# Designing a minibinder for an alligator Myb/SANT-like protein

A tryptophan sits among leucine, isoleucine and phenylalanine side chains on a largely helical surface dotted with charges. This is the binding site on the target, a Myb/SANT-like DNA-binding domain-containing protein from Alligator mississippiensis.

Target sequence: MSQKAKASSMELTPQEDDTFDACGHNWTQEELEDLINFWSEERIIDRLESRRNKPVYVEIAKGMQVRGHNRDWTQVYCKIKSLRSAFYRAKDANSF

Starting minibinder, 93 residues: QSAEELVDAGLMLLIDALREAKKLLKKGGKPESKEALESIIAEAMALIRRLLSIEHGGGEDEEAAIQKAQVFFNIAKRKNKEFEKKLKKIKKQ

This is the structural model for those sequences.
């Protein structure tokens, strides 16, 4: 008898959550900390200012994958953009 | 405003300070400026870790999560103003 009951009791339901961020969901603290470290690295900082910076996001995603995170370059790009957008929205809303 | 938005806004403030401090550190300068920049980097990362520990997606009490996120966002704003003053002073050197 197989113990598949454990695996089948795990929820694999795709949640149609109203927070469908195109960046992927459930970014863990470890993933976000590593993203921020890669994003702020000295060799990355200047290259993100360039007009053609897709290779920089690919490089960050490669670093994330080496760290064991399942995030591709589009998810990395989207998450960084989301953080910037959230900042401006919070600043505009200005709770005092 | 959701807790997630407040956390993300606080993170962005601290990430901006972190990046500026690293840029100035890369340029080099006086030893006391290097020490100050390293302190800003360490403090910013510590606050970033605190903000990241706020797990909004699993919140059973959204109001409590919003209040906690607001507290840490306000802390991040105050510390960011301190960082900006120090960074501005170092930038003029």

The structures are predictions, and every change in binding is computed from them rather than measured. Each variant carries one or two mutations to the working design, which is the best binder so far.

## Helices 1 and 2 against the target's helices

Binder A9, in helix 1, only grazes target A86, F87 and A90. Should A to L at position 9 be considered a downgrade from the starting design?

Result: No, it is predicted to be essentially a lateral move, and it is not kept. The leucine rests against target A90, but binder L13 loses contact with target F87, so gains and losses may cancel.

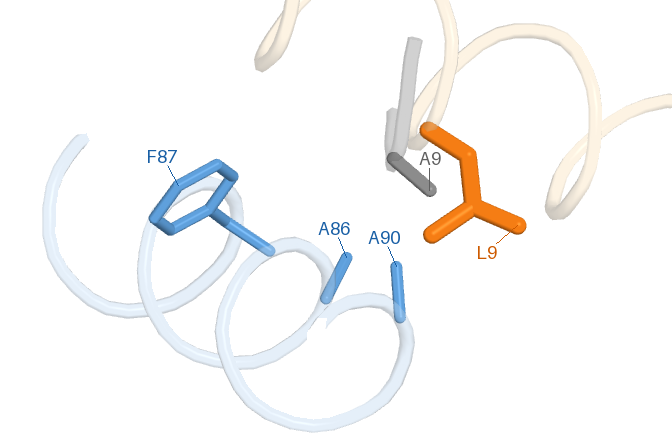
A to L at position 9, with the old side chain in gray, the new one in orange, and target A86, F87 and A90 in blue. These views use one predicted model apiece and draw its polar contacts as dashes; the text counts only contacts that most of the models share.

Binder R49, in helix 2, lies against target E33 and forms a salt bridge with it. Does the variant with R to L at position 49 bind more tightly than the working design?

Result: No, it is predicted to bind less tightly, and arginine stays. The model cannot place this variant reliably, though losing the charge pair is a plausible cause.

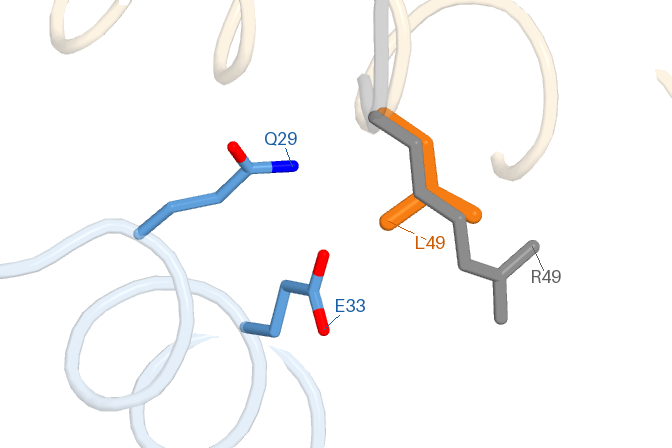
R to L at position 49, with target Q29 and E33.

Binder M12 nestles among target W39, L83, R84 and F87. Does E in its place, M to E at position 12, retain, exceed or fall short of the working design's binding?

Result: Predicted binding falls short, so methionine remains. No dependable structure emerges, but burying a carboxylate among mostly nonpolar groups is probably costly, even with an arginine nearby.

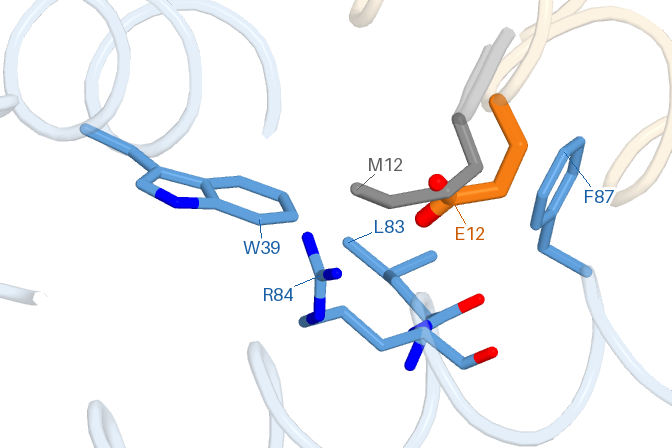
M to E at position 12, with target W39, L83, R84 and F87.

Binder K22 touches target S40 and hydrogen bonds to it. How does K to Y at position 22 look for binding?

Result: Poor; modelled binding deteriorates, and the mutation is dropped. Tyrosine touches target S40 without the hydrogen bond, and binder R19 loses contact with target W39. The bulky ring may fit this polar spot less well than flexible lysine.

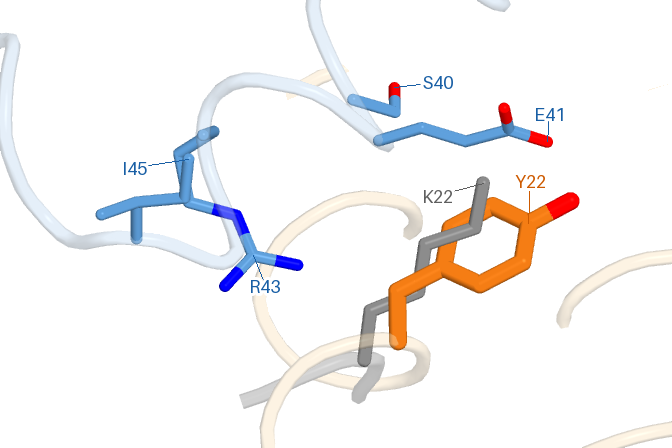
K to Y at position 22, with target S40, E41, R43 and I45.

While binder K22 meets target S40, binder L52 leans on target Q29, L32 and E33. Is K to Q at position 22, together with L to V at position 52, a downgrade?

Result: Yes, a predicted downgrade, and neither mutation is kept. Both side chains become shorter and may lose reach, but without a trustworthy structure or separate variants, neither can be blamed.

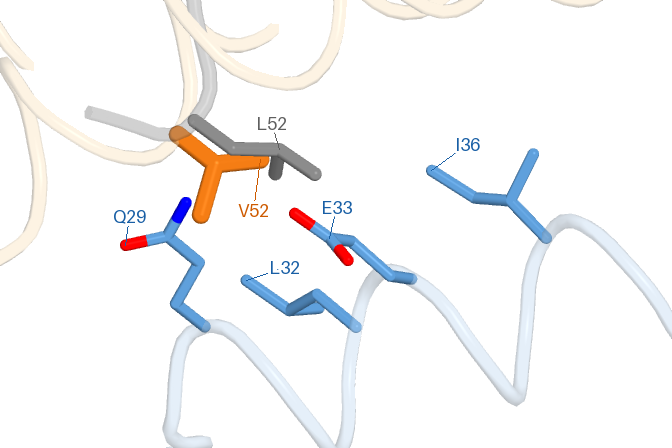
L to V at position 52, with target Q29, L32, E33 and I36.

## Along the face of helix 1

Binder R19 contacts target W39 and S40, forms a salt bridge with target E49, and lies near the positive charge of target R84. Does R to Q at position 19 make the design bind more tightly?

Result: Yes, far more tightly in the prediction, and this becomes the working design. Glutamine touches target S40 and I45 and hydrogen bonds to S40, while binder K22 loses its own bond there. Binder K23 takes over the salt bridge to target E49, and binder L11 reaches target L83. A neutral amide likely relieves repulsion from target R84 while suiting the serine.

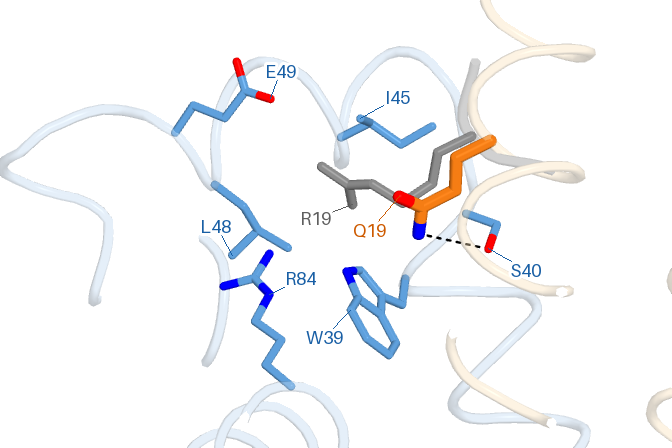
R to Q at position 19, with target W39, S40, I45, E49 and R84.

Binder D8 rests on target L83, and binder Q19 now engages target S40 and I45. With D to S at position 8 and Q to F at position 19, does the variant retain, exceed or fall short of the working design's binding?

Result: It is computed to fall far short and is discarded. Phenylalanine contacts target W39, S40 and I45, but its ring cannot replace the hydrogen bond. Serine only brushes target L83 and A86, and binder L11 and K23 lose their respective contacts with target L83 and I45. Either mutation could be responsible.

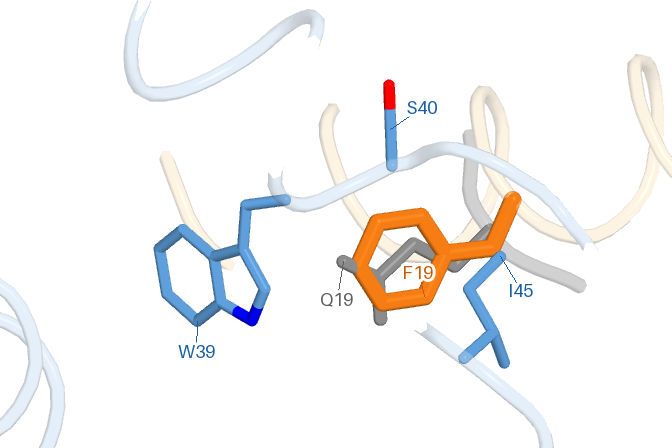
Q to F at position 19, with target W39, S40 and I45.

Binder K26 lies against target E42, while binder S53 skims target Q29. How does K to A at position 26, with S to A at position 53, look for binding?

Result: Unremarkable, with predicted binding about unchanged, so neither is adopted. The alanines keep those same contacts, and binder K23 switches its salt bridge from target E49 to D46. Both original side chains appear dispensable.

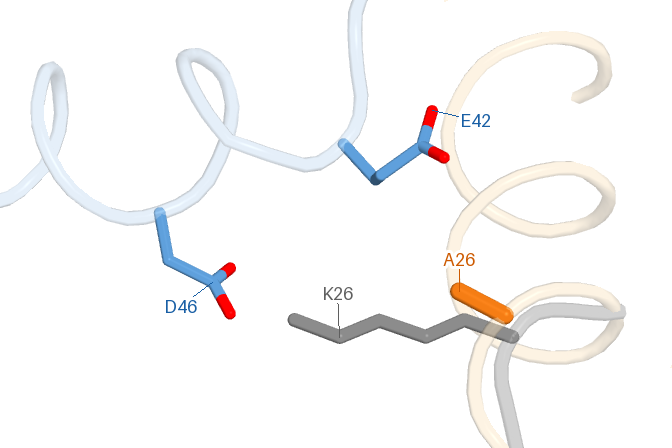
K to A at position 26, with target E42 and D46.

Binder M12 occupies the patch of target W39, L83, R84 and F87, and binder L18 touches target S40. Should M to I at position 12, with L to E at position 18, count as a downgrade?

Result: Yes, the model predicts a downgrade, and the pair is dropped. Isoleucine keeps methionine's partners and glutamate hydrogen bonds to target S40, so their contacts do not explain the loss. Isoleucine's branched shape or the cost of stripping water from glutamate might contribute.

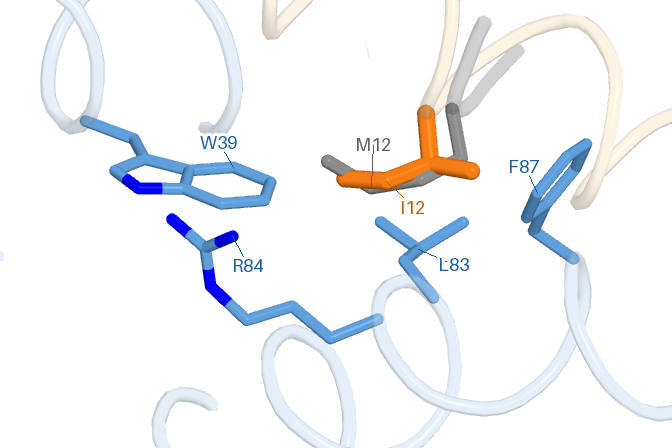
M to I at position 12, with target W39, L83, R84 and F87.

## Helix 2 and the surrounding surface

Binder M45 grazes target E33 and N37. Binder H56 touches target T28 and hydrogen bonds to the backbone of target W27. Does M to Q at position 45, with H to K at position 56, give tighter binding?

Result: No, the variant is expected to bind about as tightly, and the working design stands. Glutamine finds no lasting partner, and lysine only brushes target L32. The histidine's hydrogen bond seems not to be essential.

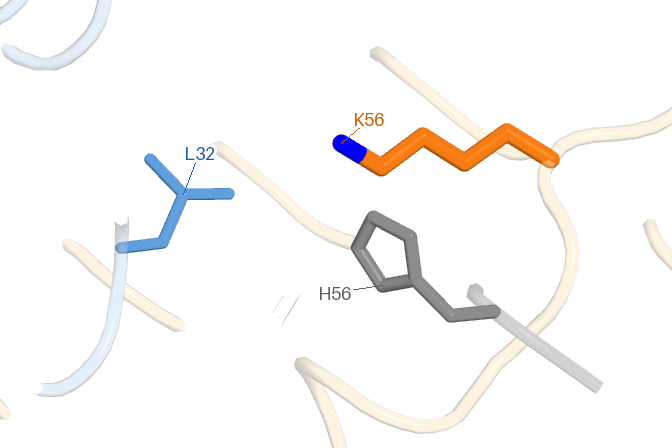
H to K at position 56, with target L32 and the old binder laid onto the new pose.

Binder L52 sits against target Q29, L32 and E33, with binder S53 just reaching Q29. Does L to I at position 52, with S to P at position 53, retain, exceed or fall short of the working design's binding?

Result: It retains it in the model and is not carried forward. Isoleucine keeps leucine's partners, proline settles against target Q29, and binder E55 gains a salt bridge with target K79. Proline often disrupts helices but appears tolerated in this pairing.

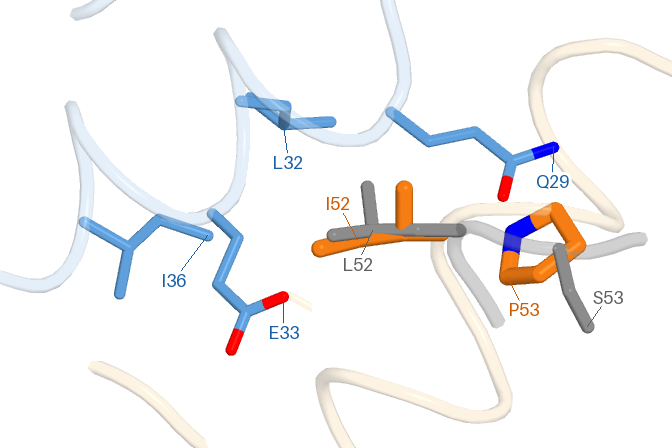
L to I at position 52 and S to P at position 53, with target Q29, L32, E33 and I36.

Binder Q70, in helix 3, has no consistent contact with the target. How does Q to R at position 70 look for binding?

Result: Unremarkable; computed binding is about the same, and glutamine stays. Arginine also finds no partner, which likely explains the indifference.

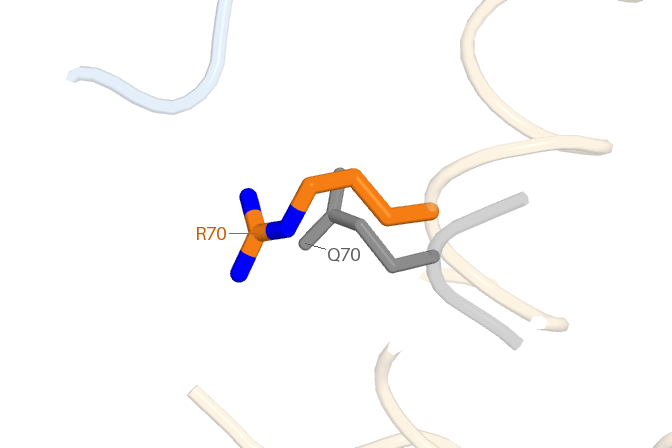
Q to R at position 70, with no target residue close enough to draw.

Binder A9 lightly touches target A86, F87 and A90, as binder M45 does target E33 and N37. Is A to T at position 9, with M to L at position 45, a downgrade?

Result: No, a predicted lateral move, which is not kept. Threonine fits against target F87 and A90, leucine skims target N37, and binder L11 loses target L83. Neither position seems selective among the residues tried.

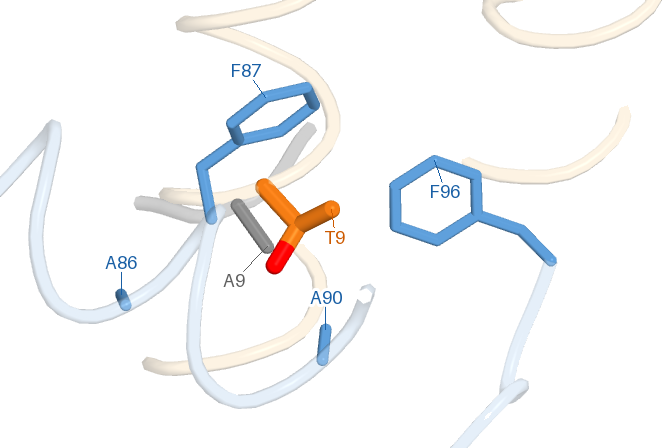
A to T at position 9, with target A86, F87, A90 and F96.

Binder E4, early in helix 1, has no regular target partner. Does E to V at position 4 make the design bind more tightly?

Result: No, about as tightly in the prediction, so glutamate remains. Valine does not engage the target either. Binder F73 loses contact with target F96 at no apparent cost.

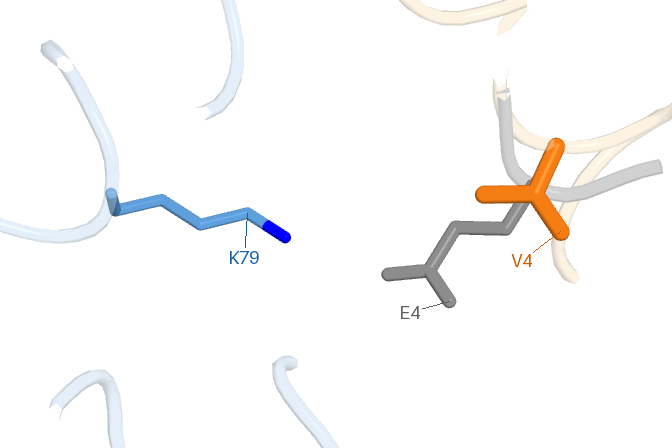
E to V at position 4, with target K79.

Binder L52 still covers target Q29, L32 and E33, and binder S53 grazes Q29. Does L to E at position 52, with S to R at position 53, retain, exceed or fall short of the working design's binding?

Result: It is predicted to fall short and is set aside. Glutamate keeps only target Q29, arginine has no stable partner, and some contacts elsewhere are exchanged. A negative charge probably suits neither nonpolar target L32 nor acidic E33, although the arginine may share the blame.

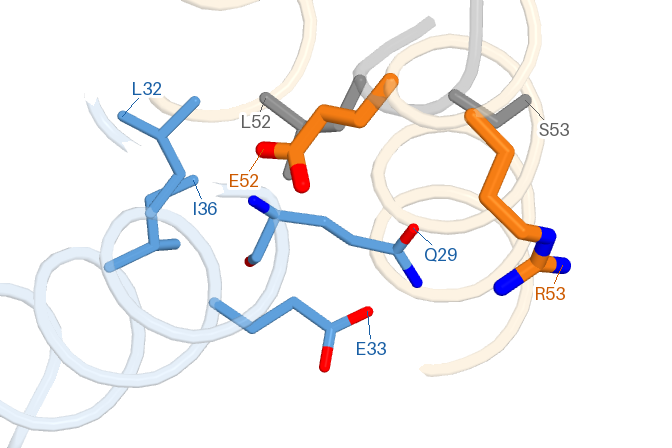
L to E at position 52 and S to R at position 53, with target Q29, L32, E33 and I36.

Binder S53 has only its glancing contact with target Q29. How does S to A at position 53 look on its own?

Result: Unremarkable, with modelled binding essentially unchanged, and serine stays. Alanine grazes the same residue, suggesting that the hydroxyl adds little.

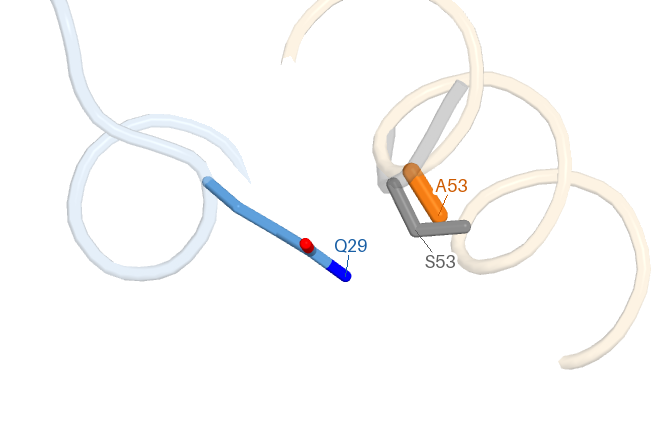
S to A at position 53, with target Q29.

## The target's aromatic residues

Binder M12 contacts target W39, L83, R84 and F87, and binder F73, in helix 3, rests on target F96. Should M to Y at position 12, with F to I at position 73, be considered a downgrade?

Result: No, it is a predicted upgrade, and both mutations are kept. Tyrosine holds methionine's partners, while isoleucine scarcely reaches target F96. Binder A9 now lies against target F87 and F96, and binder E5 against target A86, though binder L11 loses target L83. The ring may fill the patch better, or the smaller residue at position 73 may let helix 1 settle closer; no variant separates these effects.

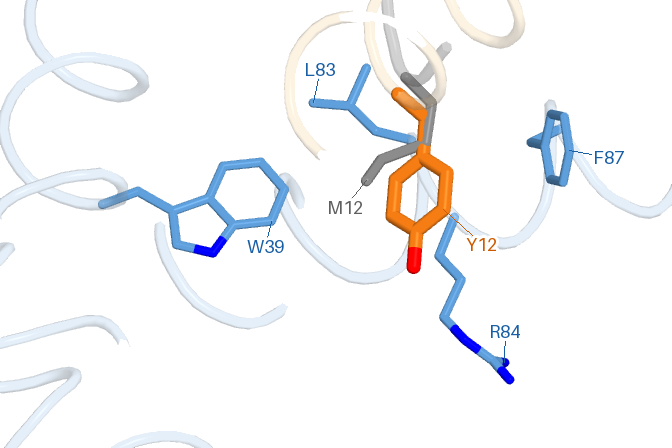
M to Y at position 12, with target W39, L83, R84 and F87.

## The whole interface

The best design combines R to Q at position 19, M to Y at position 12 and F to I at position 73. It is predicted to bind far better than the start, and its interface is modelled with confidence.

Final sequence: QSAEELVDAGLYLLIDALQEAKKLLKKGGKPESKEALESIIAEAMALIRRLLSIEHGGGEDEEAAIQKAQVFINIAKRKNKEFEKKLKKIKKQ

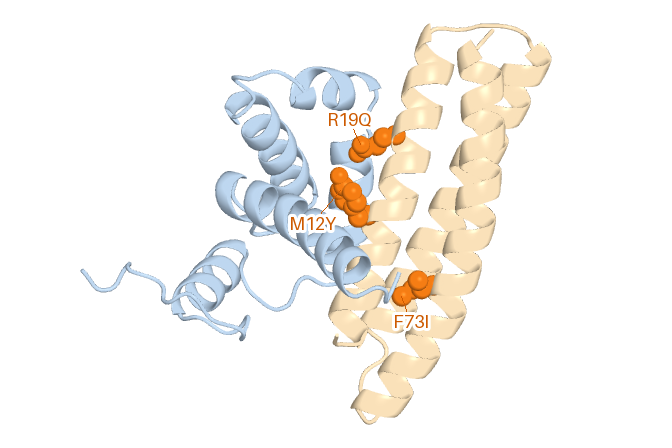
The final complex, with the target in pale blue, the binder in pale orange, and side chains that differ from the start as orange spheres.

The predictions favor an interface carried by binder helix 1 and supported by helix 2. Position 12 suits a large, mostly nonpolar side chain against target W39, L83 and F87, with tyrosine doing best when paired with isoleucine at position 73. Position 19 favors neutral, polar glutamine, which hydrogen bonds to target S40. Lysine is preferred at position 22, arginine at position 49 opposite target E33, and leucine or isoleucine at position 52 beside target L32. Binder positions 4, 9, 26, 45, 53, 56 and 70 appear more forgiving.

The predictions argue against glutamate at position 12, arginine at position 19 near target R84, tyrosine at position 22 and giving up the salt bridge at position 49. Phenylalanine at position 19 and valine or glutamate at position 52 also look best avoided, though that evidence comes only from paired mutations.